Nanobody design against a UPAR/Ly6 domain-containing protein

The target was a UPAR/Ly6 domain-containing protein from Henosepilachna vigintioctopunctata.

Target sequence: MDSLPRNEFINVYVRNLRECAEVCQKCTSSNSNSNCKYGGLYREEDCPNGKKTCYRMSYTLNGEKVYQRGCNNDNFCNSQRQRSDIQVLQCYQCTEYFCNTGTLI

Starting nanobody, numbered sequentially along the chain: EVQLVESGGGLVQTGDSLRLSCAASGSNLDIKIMAWFRQAPGKQRELVARVDSDGRARYADFAKVRFTISRDTAKQTVYLQMSSLRPEDTAVYYCAVNAGGRDYWGQGTQVTVSS

The predicted pose of the binder on its target:
């Protein structure tokens, strides 16, 4: 009857460390400047209450590809896919400390 | 203007250790972050590790146990100590820095790990 995986024990332990991302990478760049595409070179953002999920996203806006990383809530990627002014190419979320370092396409 | 020169790559065997070095030159100041990335054939470039000006290091999951990044601020040099190397670590390793809000990249150094 337990539909929750063993993550519940991890969540209890990790609430001080991992379930809530305290720090994420923060950056924004465009195709002409791929600073944010590869991750790992940018400032840390201390995540405010209610925004303790790291994200990394690539999208197009007016024909230009944009890369973005930061803190937000756990519905961020879903909410970005609902926007009519952008087309999301990739969006990933994670809750470990500084976890949003993967490369974007 | 910042130029990066990587060194220390080469051909090694599984289980060997290797230390990569990257010296920044032409830099006047303000290198905020120094990092190592790698790119295997047919794969995307990925972060291995980074270190900020306060000495705080962050690692990709595959690197957390086996690799150590460090930086010598006086020499503007970043190092990657790689231990227990595996064939899957074969890649071109790139040094990168953030200075003055801009990213600078080295030309890369090949690391090849044979069985």
């Amino acid at each position: 009857m337990d539909s929750l995986p063993r993550n519940e024990f991890i969540n209890v332990y990790v609430r001080n460390l991992r379930e809530c991302a305290e720090v994420c990478q923060k950056c924004t760049s465009s195709n002409s400047n791929s600073n944010c595409k590869y991750g790992g070179l940018y400032r840390e953002e201390d995540c405010p209450n209610g925004k303790k999920t790291c994200y990394r996203m690539s999208y197009t806006l007016n024909g230009e590809k944009v890369y973005q990383r930061g803190c937000n809530n756990d519905n961020f990627c879903n909410s970005q896919r609902q926007r009519s002014d952008i087309q999301v190419l990739q969006c990933y979320q994670c809750t470990e400390y500084f976890c949003n370092t993967g490369t974007l396409i | 203007e910042v130029q990066l020169v990587e060194s220390g790559g080469g051909l090694v065997q599984t289980g060997d250790s290797l230390r990569l070095s990257c010296a920044a030159s032409g830099s006047n100041l303000d290198i905020k972050i120094m990092a190592w990335f790698r790119q295997a054939p047919g794969k995307q470039r990925e972060l291995v590790a980074r270190v900020d000006s306060d000495g705080r290091a962050r690692y990709a999951d595959f690197a957390k146990v086996r690799f150590t990044i460090s930086r010598d601020t006086a020499k503007q040099t970043v190092y990657l100590q790689m231990s227990s190397l595996r064939p899957e670590d074969t890649a071109v390793y790139y040094c990168a820095v953030n200075a003055g809000g801009r990213d600078y990249w080295g030309q890369g150094t090949q690391v090849t790990v044979s069985s």

All structures and binding outcomes described here were predicted by computation rather than measured.

The first variant combined R50L and R56G in CDR2 with D103T in CDR3, and was expected to reduce affinity relative to the starting design. Both arginines had formed salt bridges with target E44, and R50 had also hydrogen-bonded to the backbone of target Y42. D103 had hydrogen-bonded to that same tyrosine. Losing these polar contacts may have mattered, but the variant could not be placed reliably on the target. The starting design remained the incumbent, the best design so far.

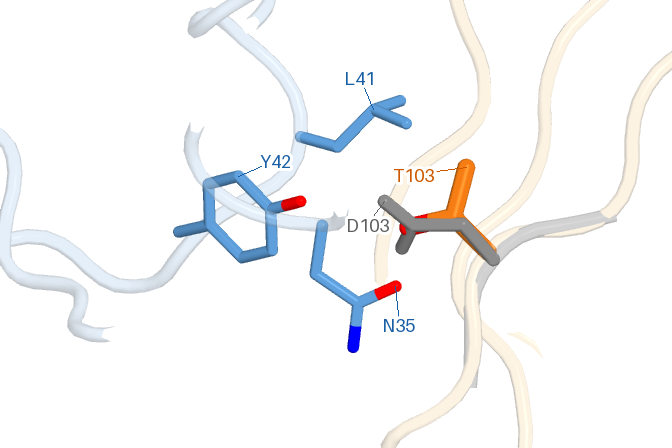
D103T near target N35, L41 and Y42, with the variant overlaid on the earlier pose, the old side chain gray, the new one orange and target residues blue. The close-ups each come from a single predicted structure, whose polar contacts are dashed; the discussion ignores those that don't recur across predictions.

Together, G101E and D103V in CDR3 were expected to enhance affinity greatly. V103 gave up the aspartate's contacts with target Y42 but still packed against target N35 and L41, while E101 found no stable partner. Binder N98 gained a hydrogen bond to the backbone of target L41, and binder W105 gained packing against that leucine. A nonpolar side chain plausibly suited the leucine better than a carboxylate, although neither substitution was tested alone. This variant became the incumbent.

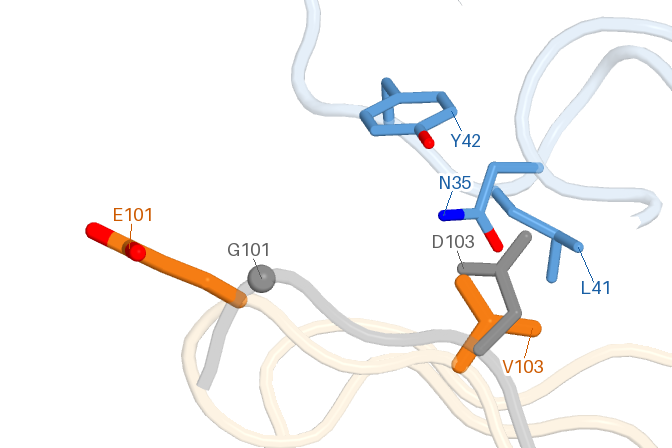
D103V and G101E with target N35, L41 and Y42.

A large reduction in affinity was expected from R50Y in CDR2 with N98D and V103T in CDR3, so the incumbent stayed. R50 had hydrogen-bonded to the backbone of target G40 and Y42, which a tyrosine would struggle to reproduce. The other substitutions put a negative charge and a hydroxyl where the binder had met target L41. With no dependable model of the complex, these explanations remained tentative.

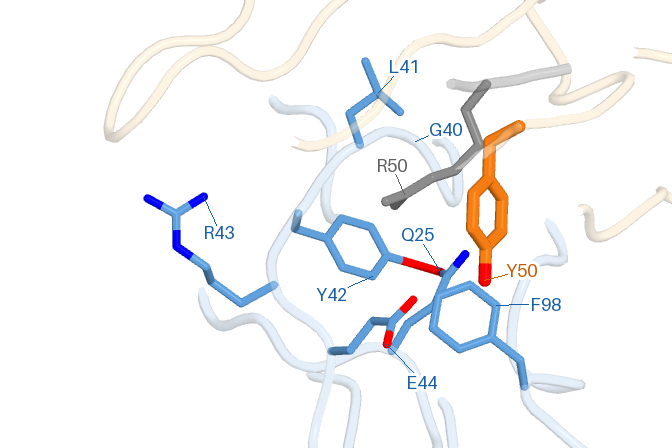
R50Y among target residues including G40, Y42, E44 and F98.

R58V, alone in CDR2, was expected to enhance affinity and was carried forward. The arginine had formed a salt bridge with target E44 and rested against target Y97, whereas the valine packed on target F98. Compact hydrophobic contact with that ring was apparently worth more here than the salt bridge, perhaps because binder R50 and R56 already offered positive charge nearby.

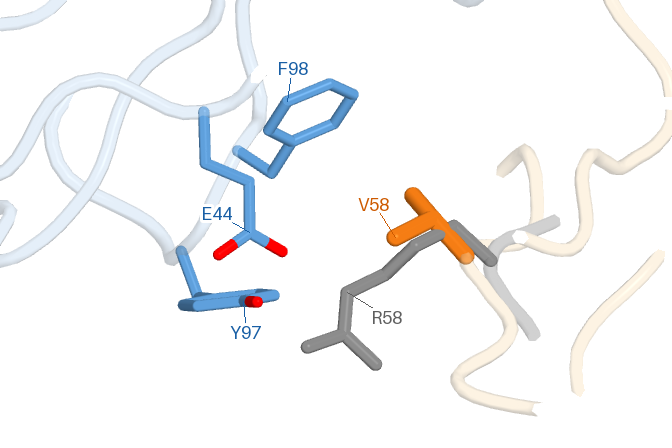
R58V with target E44, Y97 and F98.

The next variant carried D52Q and D54G in CDR2 and N98S in CDR3. It was expected to enhance affinity and replaced the incumbent. Q52 removed a negative charge close to target E44, and binder R50 regained a salt bridge to that glutamate. S98 kept the hydrogen bond to the backbone of target L41, added one to target N35 and packed against both. Binder G100 also gained a backbone hydrogen bond to target N35, and binder A35 came against target L41. Position 54 made no lasting contact in either form. Less repulsion and a closer CDR3 fit could both have contributed.

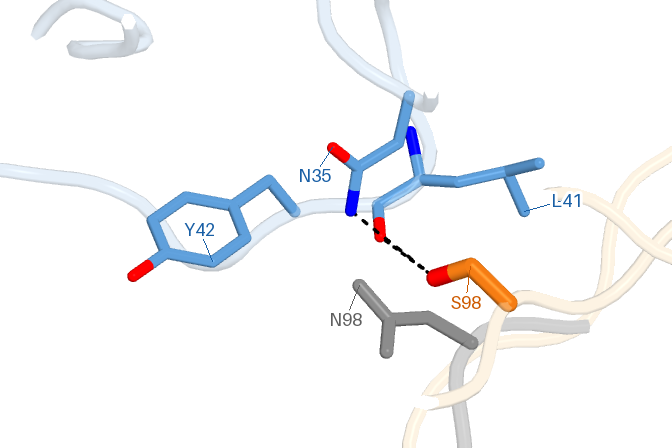
N98S with target N35, L41 and Y42.

Pairing S98L with V103D in CDR3 was expected to reduce affinity sharply, and the pair was dropped. L98 lost the serine's hydrogen bonds and only grazed target L41 and R43. In the incumbent, V103 lay against target N33, S34, N35 and L41, with backbone hydrogen bonding to N33. D103 hydrogen-bonded to target N35 and still touched L41, but lost N33 and S34. A bulkier residue at 98 and a charge at 103 seemed to unseat the loop.

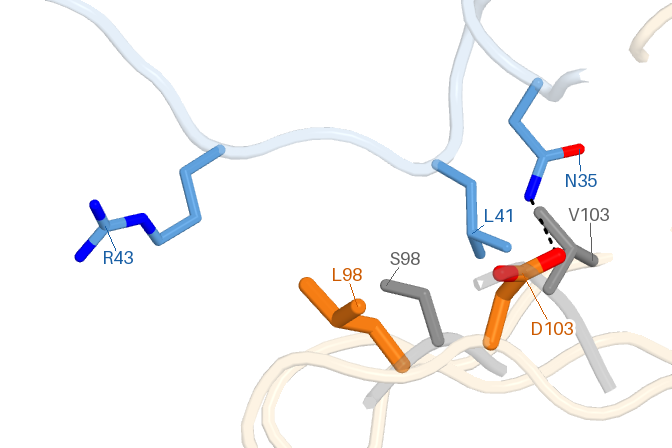
V103D and S98L near target N35, L41 and R43, with the old binder overlaid on the new pose.

R56K in CDR2 with E101I in CDR3 was also expected to reduce affinity greatly and was not kept. R56 had formed a salt bridge with target E44 and a hydrogen bond with target Y97. In this incumbent, E101 hydrogen-bonded to target S29, packed on target S34 and paired backbone to backbone with target N35. Isoleucine cannot make the side-chain hydrogen bond, and lysine lacks arginine's broad hydrogen-bonding group, but no credible pose emerged to show which mattered.

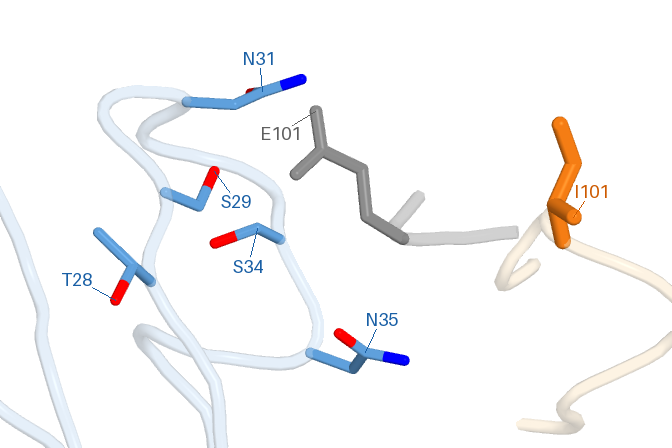
E101I near target S29, S34 and N35, with the variant overlaid on the earlier pose.

S98N and V103D restored the starting residues at both CDR3 positions, with a steep reduction in expected affinity. N98 only brushed target L41, and D103 retained just its packing on that leucine. The hydrogen bonds from binder G100 to target N35 and from binder E101 to target S29 disappeared too. This suggested that serine, valine or both helped position the whole loop, and the incumbent kept them.

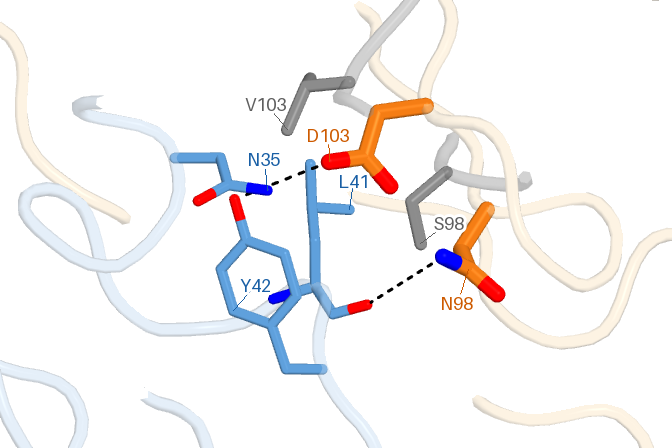
V103D and S98N near target N35, L41 and Y42, with the old binder overlaid on the new pose.

Reverting CDR2 with V58R alone was expected to reduce affinity by a wide margin. The valine had packed on target F98, and with arginine back the binder had no convincing placement. Valine was retained, having been favored over arginine in both backgrounds, possibly because the long, charged side chain crowded an already arginine-rich patch.

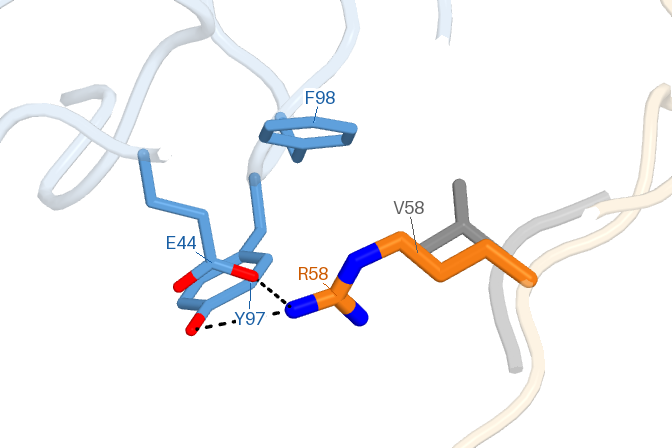
V58R with target E44, Y97 and F98.

For R50W in CDR2 combined with S98L in CDR3, the expectation was a large reduction in affinity, and the incumbent stood. R50 had linked the backbone of target G40 and Y42 with the charge of target E44 while packing on target F98. S98 had hydrogen-bonded to target N35 and L41. Bulky, largely nonpolar replacements probably could not sustain either network, though the resulting pose was too uncertain to inspect.

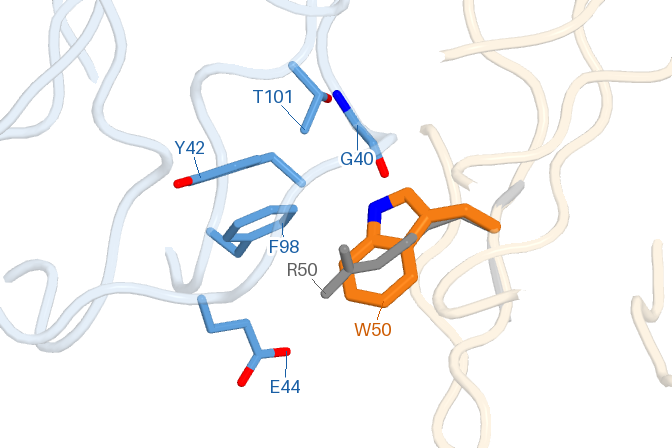
R50W near target G40, Y42, E44 and F98, with the variant overlaid on the earlier pose.

R56H in CDR2 and R102G in CDR3 were together expected to reduce affinity substantially and were discarded. H56 packed on target Y97 but lost the hydrogen bond to it and the salt bridge to target E44. Binder R50 also lost its hydrogen bonds to the target backbone. R102 had only skimmed target N33, so the shorter, mostly neutral histidine was the likelier cause, although glycine could have loosened CDR3.

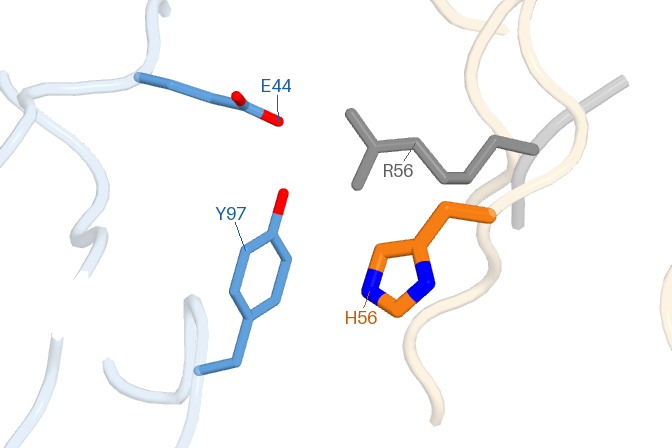
R56H with target E44 and Y97.

A variant with V58S in CDR2 and V97I and G100R in CDR3 was expected to reduce affinity greatly, leaving the incumbent in place. S58 scarcely reached target F98. I97 lost the valine's faint contact with target L41, and R100 lost the glycine's backbone hydrogen bond to target N35. Binder S98 let go of that asparagine as well. Both thinner packing in CDR2 and a displaced CDR3 may have been responsible.

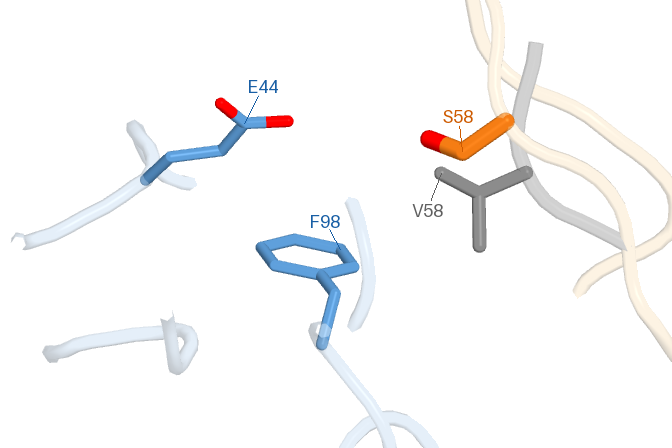
V58S with target E44 and F98.

Expected affinity was heavily reduced by R56L in CDR2 with G100R and R102N in CDR3, and none was adopted. L56 made only glancing contact with target E44 and Y97, having neither a charge nor a side-chain donor to offer them. R100 again failed to hold target N35. N102 gained a hydrogen bond to target N31, which apparently did not make up for these losses.

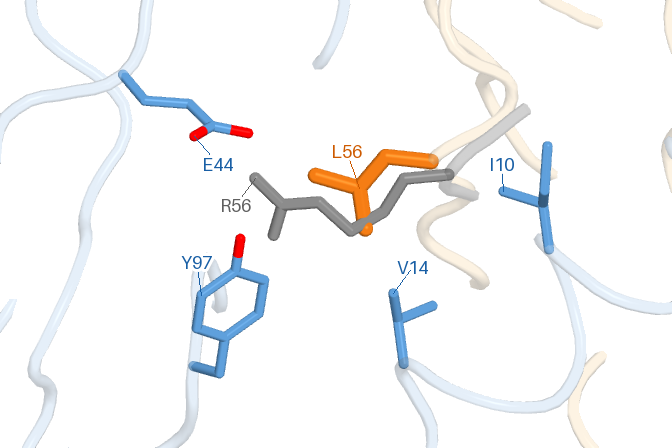
R56L near target I10, V14, E44 and Y97, with the old binder overlaid on the new pose.

A35G, a single substitution in CDR1, was expected to reduce affinity greatly and was set aside. The alanine's methyl group had packed against target L41, which the glycine hardly touched. That was a small contact loss for so large an effect, so added backbone flexibility may also have played a part.

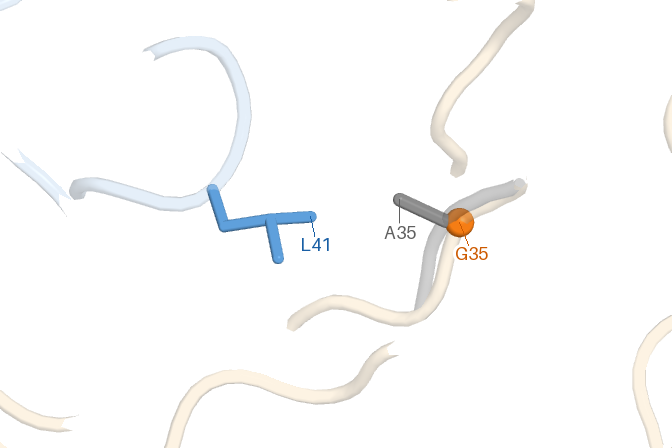
A35G beside target L41, with the old binder overlaid on the new pose.

Combining V58L in CDR2 with V97I and G100N in CDR3 brought a large expected reduction in affinity, and the incumbent was unchanged. L58 packed on both target Y97 and F98, but I97 and N100 had no persistent target contacts. Binder S98 and position 100 lost their hydrogen bonds to target N35, and binder R50 lost its salt bridge to target E44. The recurring loss at target N35 pointed to the CDR3 substitutions, although leucine at 58 was not assessed alone.

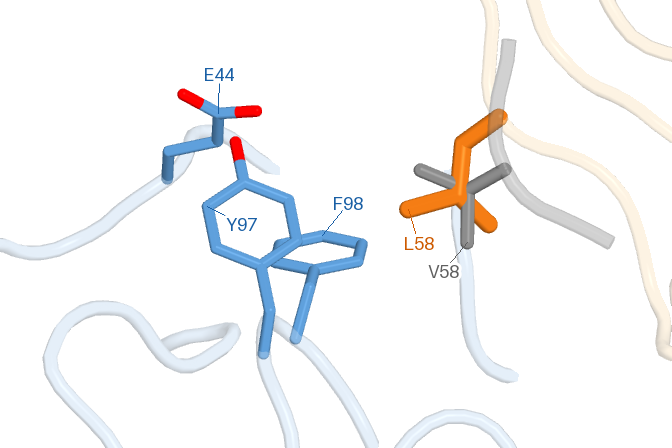
V58L with target E44, Y97 and F98.

On its own, R56Y in CDR2 was expected to reduce affinity sharply, so arginine stayed. The tyrosine variant yielded no trustworthy pose. Along with the other replacements at 56, this suggested that the position needed arginine's ability to form a salt bridge with target E44 while hydrogen-bonding to target Y97.

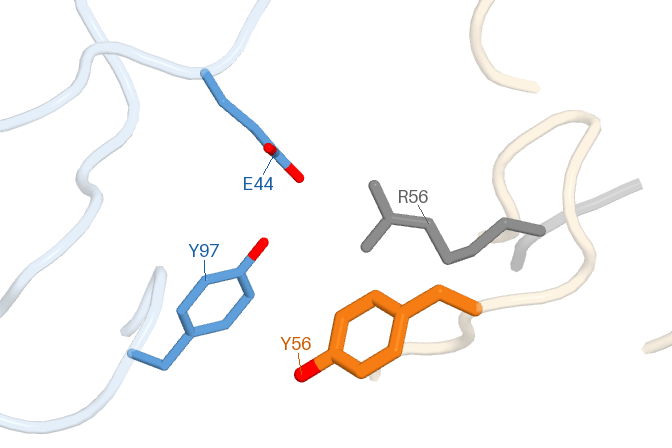
R56Y with target E44 and Y97.

With A35L in CDR1, a large reduction in affinity was expected, and the incumbent held. L35 packed on target G40 as well as L41. However, binder I33 lost its packing on target L41, and binder S98 and G100 lost contacts with target N35. The larger side chain seemed to push its neighbors off the target. Since glycine had also fared poorly, alanine appeared to be the size this space favored.

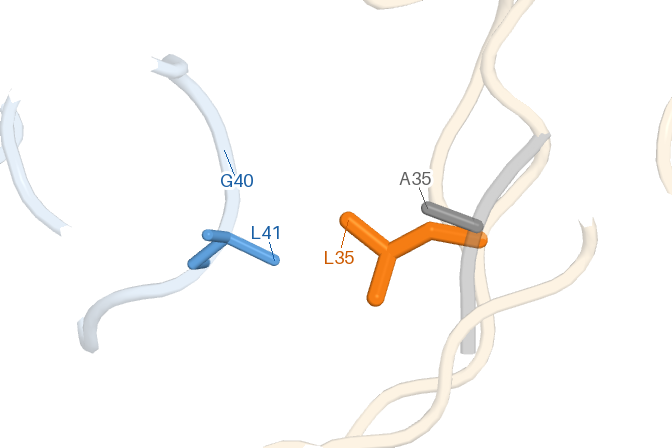
A35L with target G40 and L41.

The best design overall carried D52Q, D54G, R58V, N98S, G101E and D103V. It was expected to bind far more strongly than the starting nanobody, and its interface was modelled with confidence.

Final sequence: EVQLVESGGGLVQTGDSLRLSCAASGSNLDIKIMAWFRQAPGKQRELVARVQSGGRAVYADFAKVRFTISRDTAKQTVYLQMSSLRPEDTAVYYCAVSAGERVYWGQGTQVTVSS

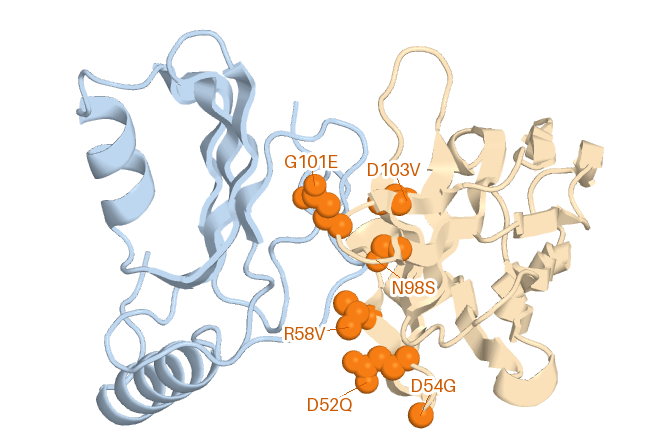
The final complex, with the target pale blue, the binder pale orange and side chains that differ from the start as orange spheres.

The predictions favored a binder that enclosed target L41 with closely fitted side chains: I33, A35, F37, S98 and V103. Position 35 called for alanine, as both glycine and leucine were expected to reduce affinity. Along target S29 and N33 to N35, the favored CDR3 had a small hydrogen-bonding serine at 98, glycine at 100, glutamate at 101 and nonpolar valine at 103, though these were only tested in combinations. The binder's framework completed the surface, with F37, R45 and W105 on target Y38, L47 on target T101, and Q44 on target T103 and I105.

Around target E44, the predictions favored arginines at binder positions 50 and 56, which also hydrogen-bonded to the backbone of target G40 and Y42 and to target Y97, respectively. They favored a compact hydrophobic residue at 58 against target F98 and, less certainly, a neutral residue at 52. They argued against replacing either arginine, putting another at 58, enlarging positions 35, 98 or 100, or returning a negative charge to 103.